# A nanobody against a helical face of a tetratricopeptide repeat protein

The surface covered by this nanobody is built mostly from helices of a tetratricopeptide repeat protein from Gammaproteobacteria. It combines hydrophobic side chains with charged and polar ones. All structures and binding outcomes described here are computational estimates, and none has been measured.

Target sequence: MALIENLEAMLAQGKDSAMLRFGLGSAYFNERRYDEAIPHLRHCLTLDSGYTAAYKLLGRSLQKQGQPEEAYDVLQIGLEKALASGDKQIEREIRTFLKKNEA

Starting nanobody: QVQLQESGGGLVQAGGSLRLSCAASGRTVELYGFGWFRQAPGKEREFVAAISASGRTTNYADSVKGRFTISRDNAKNTVYLQMNSLKPEDTAVYYCAAALFLSTRGRYDYWGQGTQVTVSS

Backbone model:
């Protein structure tokens, strides 16, 4: 069954939301299709810059695509957003990732 | 969704300094990186300097390294280009540009109208 196909159909119907974009980005990420995840995760953040989980996944996708400078920058912004919103889980995850994968 | 307005251009003698400003407005401006480009008459637009969305990374064209400094003030949503030791070859229209999560290979999606810098000998 193609979760991605269902989510893409919703997008094609004009149901463009931060949640849908994150769902698409996450689904592509889980299939290791990082080049396809990235645009959706970027779009998610333009719709809701407080979507803290999207920074984590975008940074990880960028790292996997050989763009460690952009990944670092995205994750630093994501850390700031997580701190501001009190998202302790995303804060911890981003700190751990930054420590393990220093550019 | 991002609008850019340059200011600070003008006429200056060689060896002088100018500071260009780029006021950015729109949604989620804090997620954008910025670049400065310039175009002299009859020449292609060329890269001058860039600053990342977080402000932690900067890049410069070789021709301006050591003379120009890019910076940003997120509280004012403004990007600056401090230009020192100006030369006649720096004469150009200078453009501010923005891209979401700016990277070294990113296309710039939004552009300002440009501001003229003229350096006389």
């Amino acid at each position: 069954m193609a979760l991605i196909e269902n989510l893409e159909a919703m997008l094609a119907q004009g149901k463009d939301s931060a949640m849908l974009r994150f769902g698409l980005g996450s689904a592509y990420f889980n299939e290791r299709r990082y080049d396809e995840a990235i645009p959706h995760l970027r779009h998610c953040l333009t719709l809701d810059s407080g979507y803290t989980a999207a920074y984590k996944l975008l940074g990880r996708s960028l790292q996997k695509q050989g763009q460690p400078e952009e990944a670092y920058d995205v994750l630093q912004i994501g850390l700031e957003k997580a701190l501001a919103s009190g998202d302790k889980q995303i804060e911890r995850e981003i700190r751990t990732f930054l420590k393990k994968n220093e550019a | 969704q991002v609008q850019l307005q340059e200011s600070g251009g003008g006429l200056v003698q060689a060896g002088g300094s100018l500071r260009l400003s780029c006021a950015a407005s729109g949604r989620t401006v804090e997620l954008y990186g910025f670049g400065w480009f310039r175009q002299a008459p009859g020449k292609e637009r060329e890269f001058v300097a860039a600053i990342s969305a977080s402000g932690r990374t900067t890049n410069y064209a070789d021709s301006v390294k050591g003379r120009f400094t890019i910076s940003r003030d997120n509280a004012k949503n403004t990007v600056y280009l401090q230009m020192n030791s100006l030369k006649p070859e720096d004469t150009a229209v200078y453009y501010c540009a923005a891209a979401l999560f700016l990277s070294t290979r990113g296309r710039y999606d939004y552009w300002g109208q440009g501001t003229q810098v003229t350096v006389s000998s």

Residues are numbered sequentially along each chain, without an antibody numbering scheme. Every edit is to the binder, and each trial is compared with the parent, the best design up to that point.

## The edges of CDR1 and CDR2

Trial 1 combines T28G in CDR1 with R56Y in CDR2. Binder T28 grazes target L45, T46 and S49, while R56 rests on target Q76 and forms a salt bridge with E80. With both edits, binding is expected to fall sharply. G28 makes no steady contact, and Y56 lies against target Y72 and Q76 without the salt bridge. Either loss could matter, as could the flexibility of glycine.

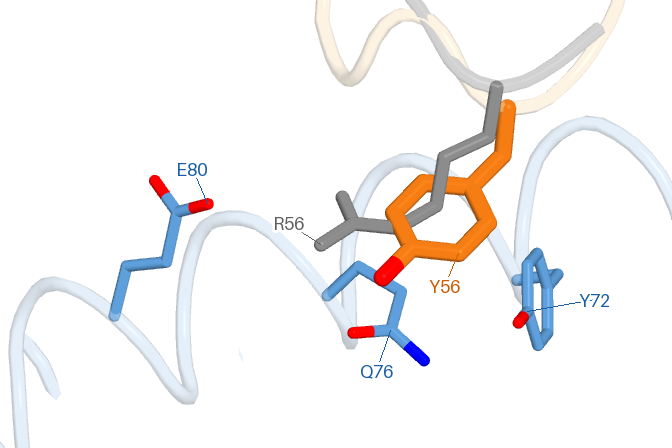
R56Y near target Y72, Q76 and E80, with the old side chain gray, the new one orange and target residues blue. The close-ups each come from a single predicted structure, whose polar contacts are dashed; a bond that most other predictions lack is treated as absent in the text.

Trial 2 pairs R56W, again replacing the partner of target Q76 and E80, with R105L at a CDR3 position that has no steady contact. The binder probably holds the target about as tightly as before, and the parent is retained. W56 packs on target Y72, L105 stays free, and binder L102 reaches target E69 and D73. The E80 salt bridge therefore appears dispensable, at least when other contacts form.

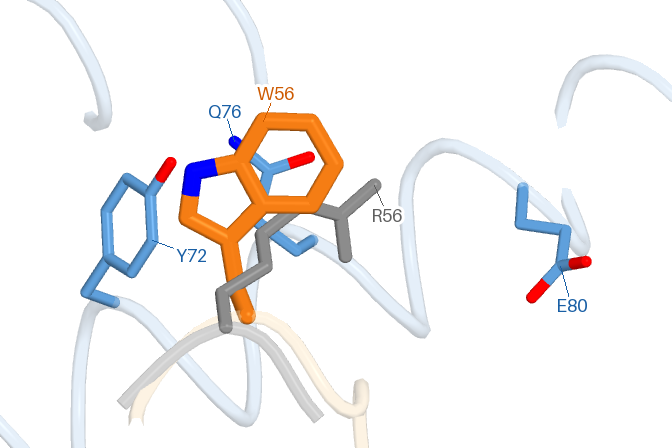
R56W beside target Y72, Q76 and E80.

## The contacts with Y55, D73 and R42

Trial 3 introduces L31Y and S54R. Binder L31 sits against target L45 and Y55, and S54 touches target I77 while hydrogen bonding to D73 through both backbone and side chain. The computed outcome is strongly negative for binding. No reliable pose emerges, so the new contacts are unknown, but both replacements are larger and may crowd their sites.

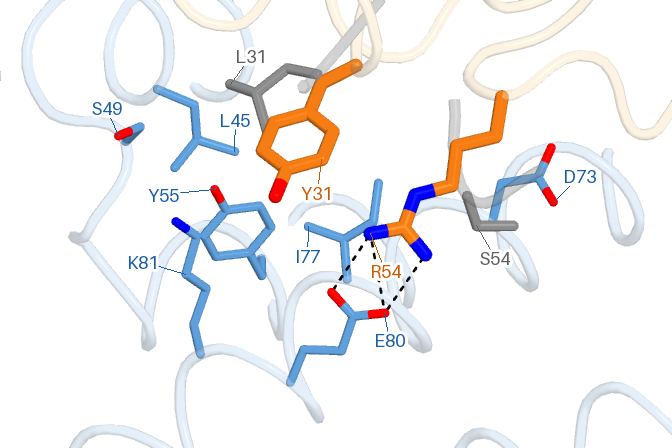
L31Y and S54R among target L45, Y55, D73 and I77.

Trial 4 makes L100Q and F101L in CDR3. Binder L100 touches target R42 and T46, with a backbone hydrogen bond to R42, and F101 contacts target R42, L45, Y55, L58, E70, V74 and I77. Swapped into the parent, the pair is predicted to impair binding severely. Q100 loses steady contact, and L101 makes only a backbone hydrogen bond to target R42. The loss of so much hydrophobic packing is a likely cause.

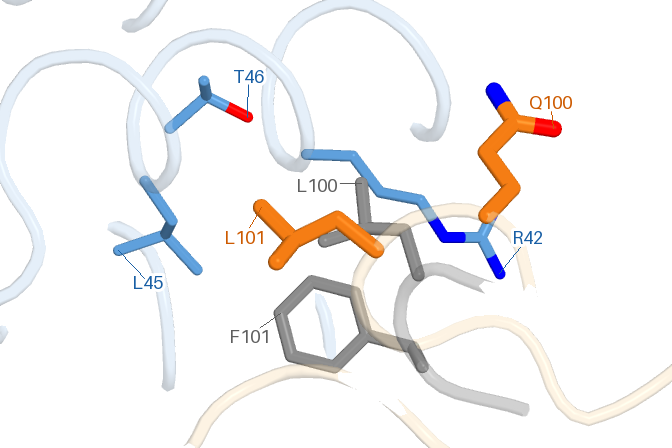
L100Q and F101L near target R42, L45 and T46, with the old binder laid onto the new pose.

Trial 5 tests L31F with S103K, replacing the leucine on target L45 and Y55 and a CDR3 serine that brushes target E70. The variant's predicted binding falls far short of the parent's. It cannot be placed with confidence. An aromatic ring may again be too bulky at position 31, although K103 could also be responsible.

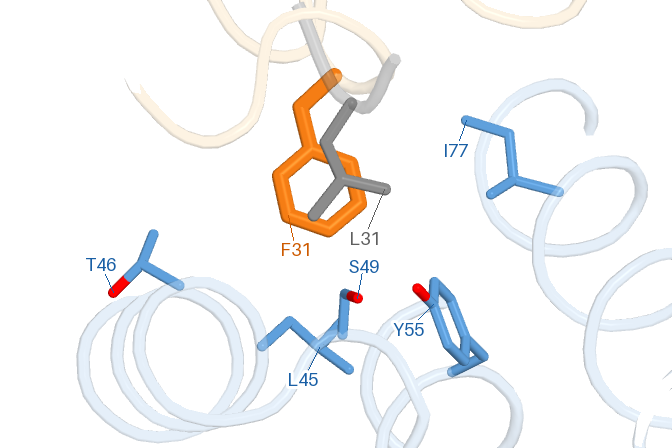
L31F amid target L45, T46, S49, Y55 and I77.

## Around D73 and T46

Trial 6 combines A53G and L102Y. Binder A53 makes a backbone hydrogen bond to target D73, whereas L102 has no steady contact. Once these edits are made, binding is expected to increase, and the variant becomes the parent. G53 keeps the hydrogen bond, which needs no side chain, and Y102 packs on target E69 and D73. The added surface is a plausible source of the gain, though glycine may contribute.

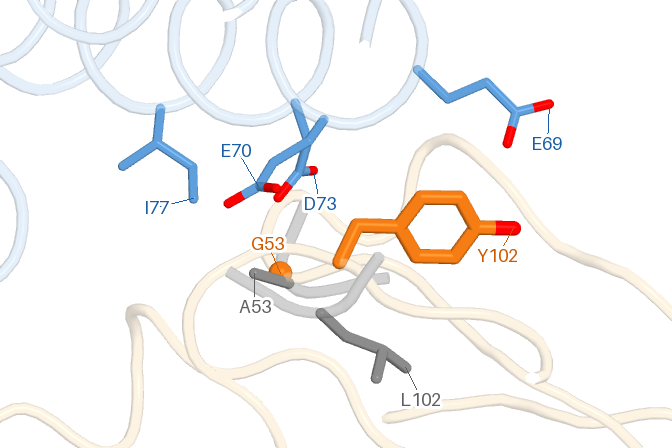
A53G and L102Y beside target E69, E70, D73 and I77.

Trial 7 introduces T28P and L100Y. Both original residues touch target T46, and binder L100 also packs and hydrogen bonds with target R42. The edits probably leave the binder holding far less tightly. With no dependable pose, the cause is uncertain: proline may distort CDR1, or tyrosine may not fit where leucine did.

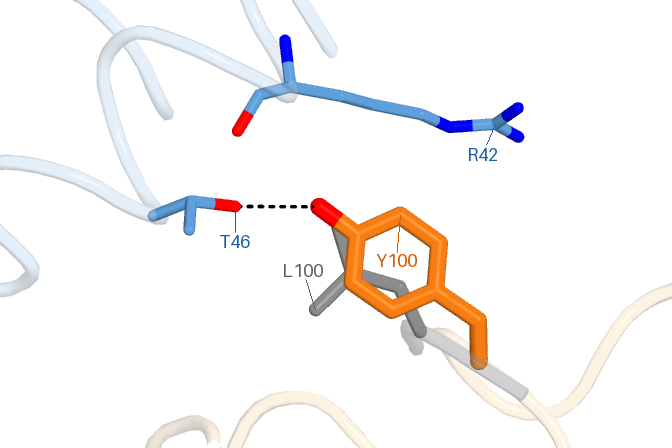
L100Y next to target R42 and T46.

Trial 8 makes G53M and R56K. Binder G53 offers only its backbone to target D73, while R56 packs and hydrogen bonds with target Q76 and pairs with E80. The computed outcome is positive for binding, and both edits are carried forward. M53 keeps the backbone bond and packs on target D73, V74 and I77, while K56 retains only the packing on Q76. Methionine's nonpolar contacts may outweigh the lost polar ones and the withdrawal of binder L100 from target R42 and T46.

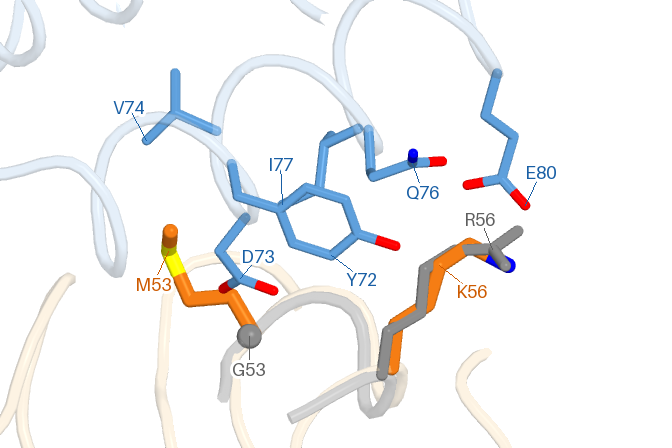
G53M and R56K along target D73, V74, Q76, I77 and E80.

Trial 9 pairs T28S with M53W. Binder T28 touches target T46, and M53 lies across target D73, V74 and I77. In this parent, the changes are predicted to weaken binding greatly. No convincing complex forms. A rigid indole may not fit where flexible methionine does, but the loss of threonine's methyl group cannot be excluded.

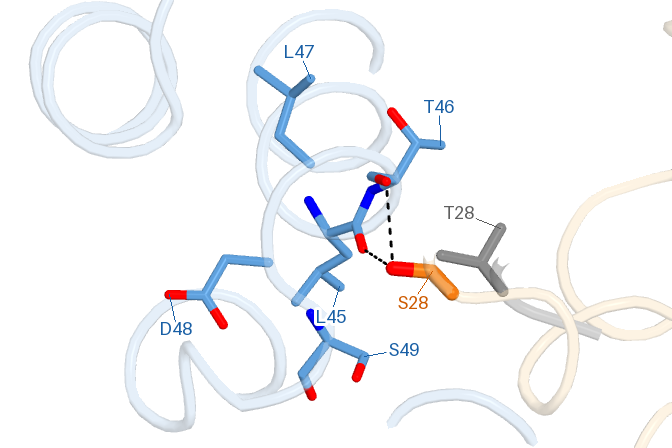
T28S near target L45, T46 and S49.

## CDR3 and the hydrophobic patch

Trial 10 combines T28S, again beside target T46, with F101S, whose phenylalanine packs on target R42, L45 and T46 in this parent. The variant is predicted to underperform the parent by a wide margin. Its pose is unresolved. Serine offers little in place of a large nonpolar ring, although T28S, shared with the previous trial, remains another suspect.

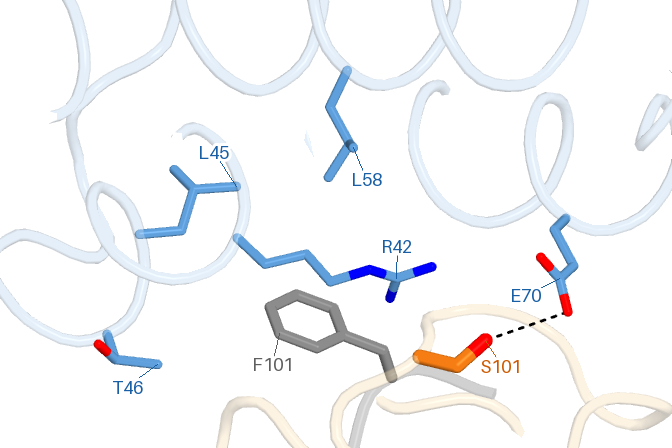
F101S near target R42, L45, T46, L58 and E70.

Trial 11 tests F101I and Y102G, replacing the rings that lie on target R42, L45 and T46 and on target E70, respectively. Binding is expected to decrease steeply. I101 packs on target Y55, L58 and V74 and makes a backbone hydrogen bond to R42, while G102 only skims the surface. Reaching the hydrophobic patch seems insufficient when the loop loses both aromatic side chains.

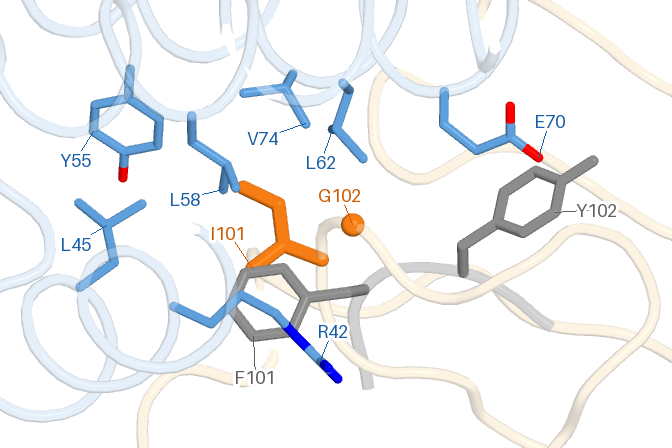
F101I and Y102G near target R42, Y55, L58, E70 and V74.

## The S49 and D73 contacts and their neighbors

Trial 12 introduces E30N and S54A. Binder E30 packs and hydrogen bonds with target S49, and S54 bonds twice to target D73 while touching I77. The binder probably holds much less tightly as a result. N30 makes only glancing contact with target S49 and Y55, and A54 keeps the backbone bond and I77 contact but lacks the hydroxyl. Each edit removes a hydrogen bond, so either may explain the decline.

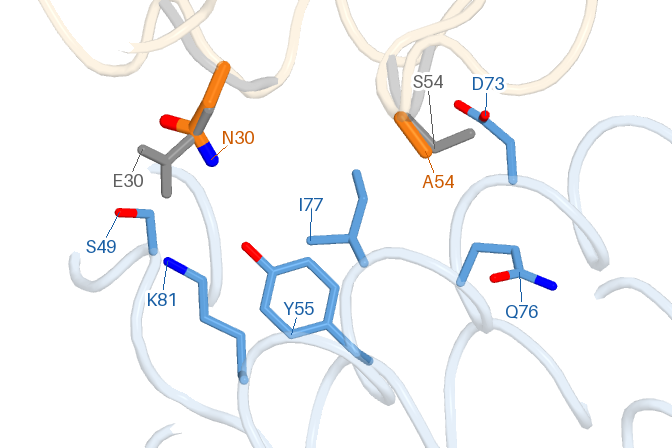
E30N and S54A near target S49, Y55, D73 and I77.

Trial 13 makes S54I and F101L, altering the serine bonded to target D73 and the ring on target R42, L45 and T46. The computed effect on binding is heavily negative. No pose is trustworthy, but isoleucine cannot supply serine's side-chain hydrogen bond, and leucine presumably covers less surface than phenylalanine.

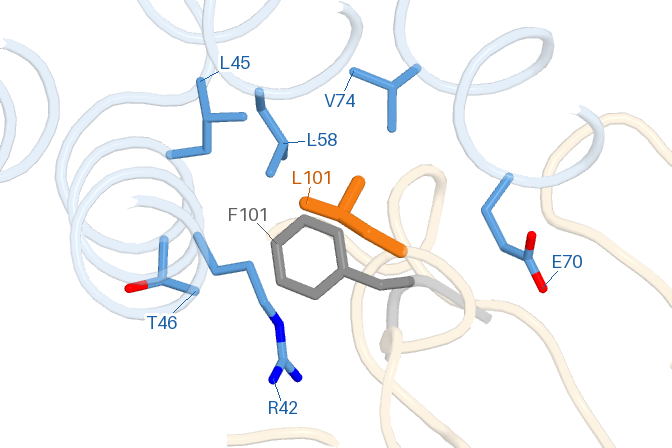
F101L among target R42, L45, T46, L58 and V74.

Trial 14 pairs E30Y with L31I. Binder E30 bonds to target S49, and L31 touches target L45, T46, S49 and Y55. Introduced into the parent, these edits are predicted to impair binding markedly. Y30 moves onto target I77, and I31 keeps only T46. Because isoleucine matches leucine in size, the lost packing suggests that shape matters here, though Y30 may also displace the loop.

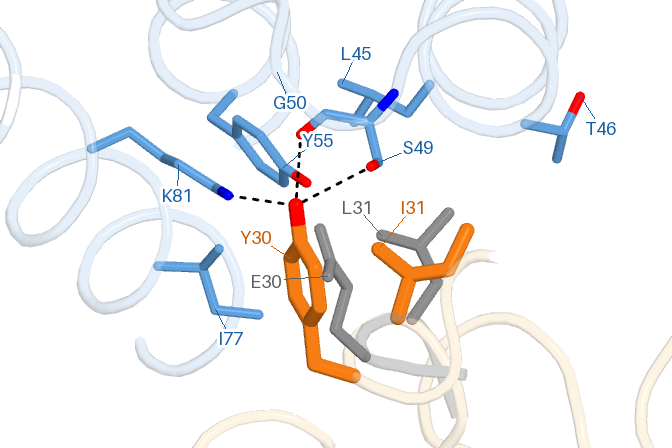
E30Y and L31I near target L45, T46, S49, Y55 and I77.

Trial 15 combines S54P, at the serine bonded to target D73, with Y102L, at the tyrosine on target E70. The variant's modelled binding is far below the parent's. P54 packs on target D73 and I77, but has neither a backbone NH nor a hydroxyl to donate. Binder S52 also loses its bond to D73, and L102 hardly reaches that aspartate. Dismantling this hydrogen-bond cluster is probably costly.

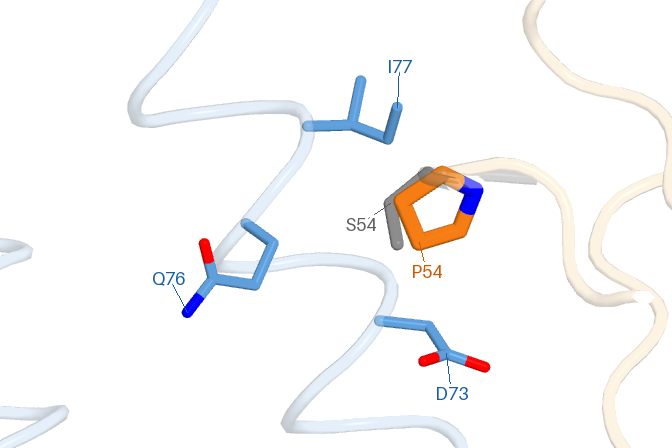
S54P beside target D73, Q76 and I77.

Trial 16 tests E30N with K56D, replacing the residues that contact target S49 and Q76, respectively. A large decrease in binding is expected. The model finds no credible pose. Aspartate may be repelled by target D73 and E80, while asparagine may be too short to replace glutamate at position 30.

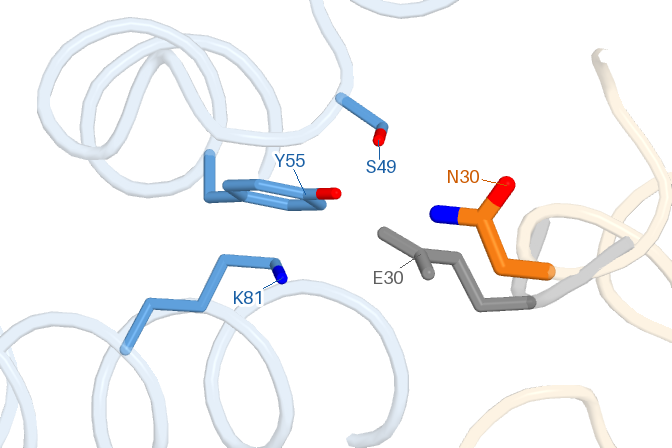
E30N near target S49, Y55 and K81, with the variant laid onto the earlier design's pose.

## The flanks at Y55 and E69

Trial 17 introduces L31H and Y102F. Binder L31 packs on target L45, T46, S49 and Y55, and Y102 on target E70. These edits probably leave binding much weaker. H31 touches target L45 and S49 and hydrogen bonds to Y55, while F102 has no steady contact. A polar ring may substitute poorly for leucine, and tyrosine's hydroxyl may help seat position 102 against an acidic surface.

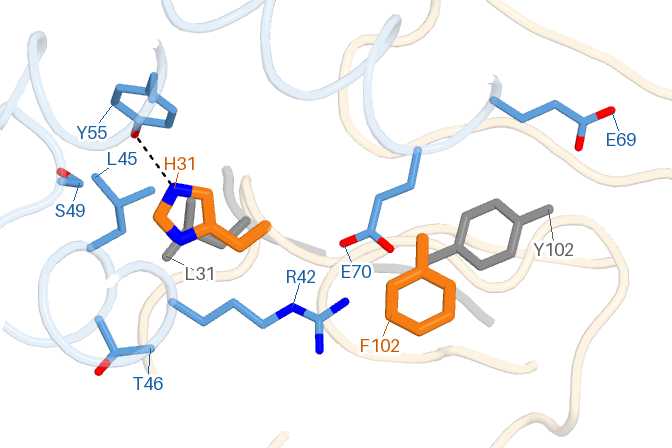
L31H and Y102F near target L45, S49, Y55, E69 and E70.

Trial 18 makes M53G and T104R. Binder M53 packs on target D73, V74 and I77, whereas T104 in CDR3 has no steady contact. The computed outcome favors binding, and both edits are kept. G53 preserves the backbone bond to target D73, R104 packs against E69 and forms a salt bridge with it, and binder L100 returns to target R42 and T46. The new charge pair is a plausible cause, and methionine's packing appears not to be essential in this setting.

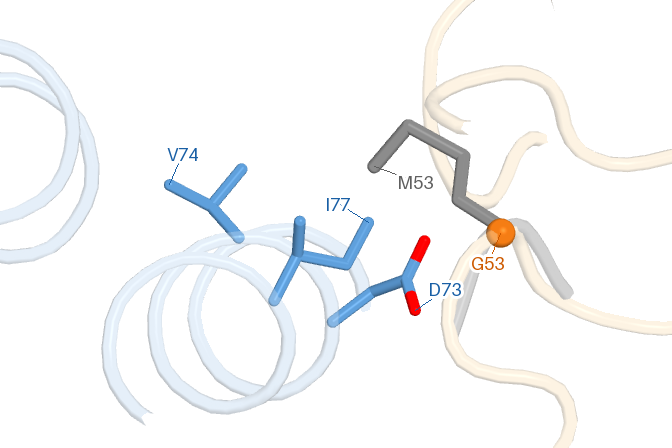
M53G beside target D73, V74 and I77.

## What the target asks of a binder

The best design overall is that of trial 18. It differs from the start by A53G, R56K, L102Y and T104R, has a confidently modelled interface and is predicted to bind far better.

Final nanobody: QVQLQESGGGLVQAGGSLRLSCAASGRTVELYGFGWFRQAPGKEREFVAAISGSGKTTNYADSVKGRFTISRDNAKNTVYLQMNSLKPEDTAVYYCAAALFYSRRGRYDYWGQGTQVTVSS

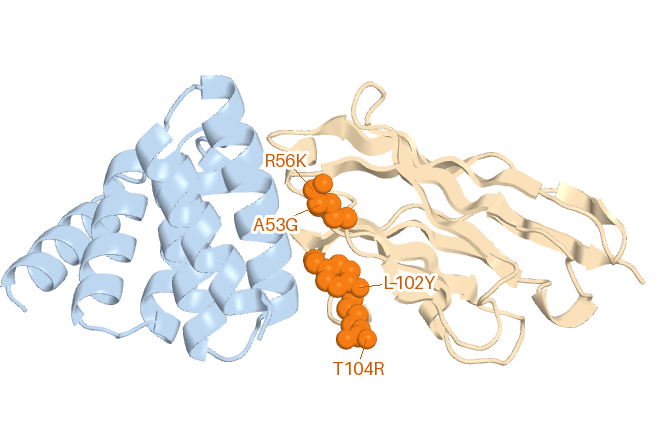
The final complex, with the target pale blue, the binder pale orange and side chains that differ from the start as orange spheres.

Since every trial pairs two edits, the preferences at single positions remain inferences. The predictions favor a hydrophobic center, with binder F101 on target Y55, L58, V74 and I77, flanked by L31 on target L45 and Y55 and by L100 on target R42 and T46. They also favor hydrogen-bond donors around target D73, supplied by binder S52, S54 and the backbone at position 53, where glycine or methionine is accommodated.

At the margins, the favored binder has Y102 and R104 against target E69, T28 on target T46 and S49, and E30 bonded to target S49 and K81. Position 56 is more permissive, accepting arginine, lysine or tryptophan. The predictions argue against smaller side chains at 101, replacing leucine at 31 or 100, removing the hydroxyl at 54 or 102, and altering T28 or E30. More tentatively, they disfavor tryptophan at 53 and a negative charge at 56.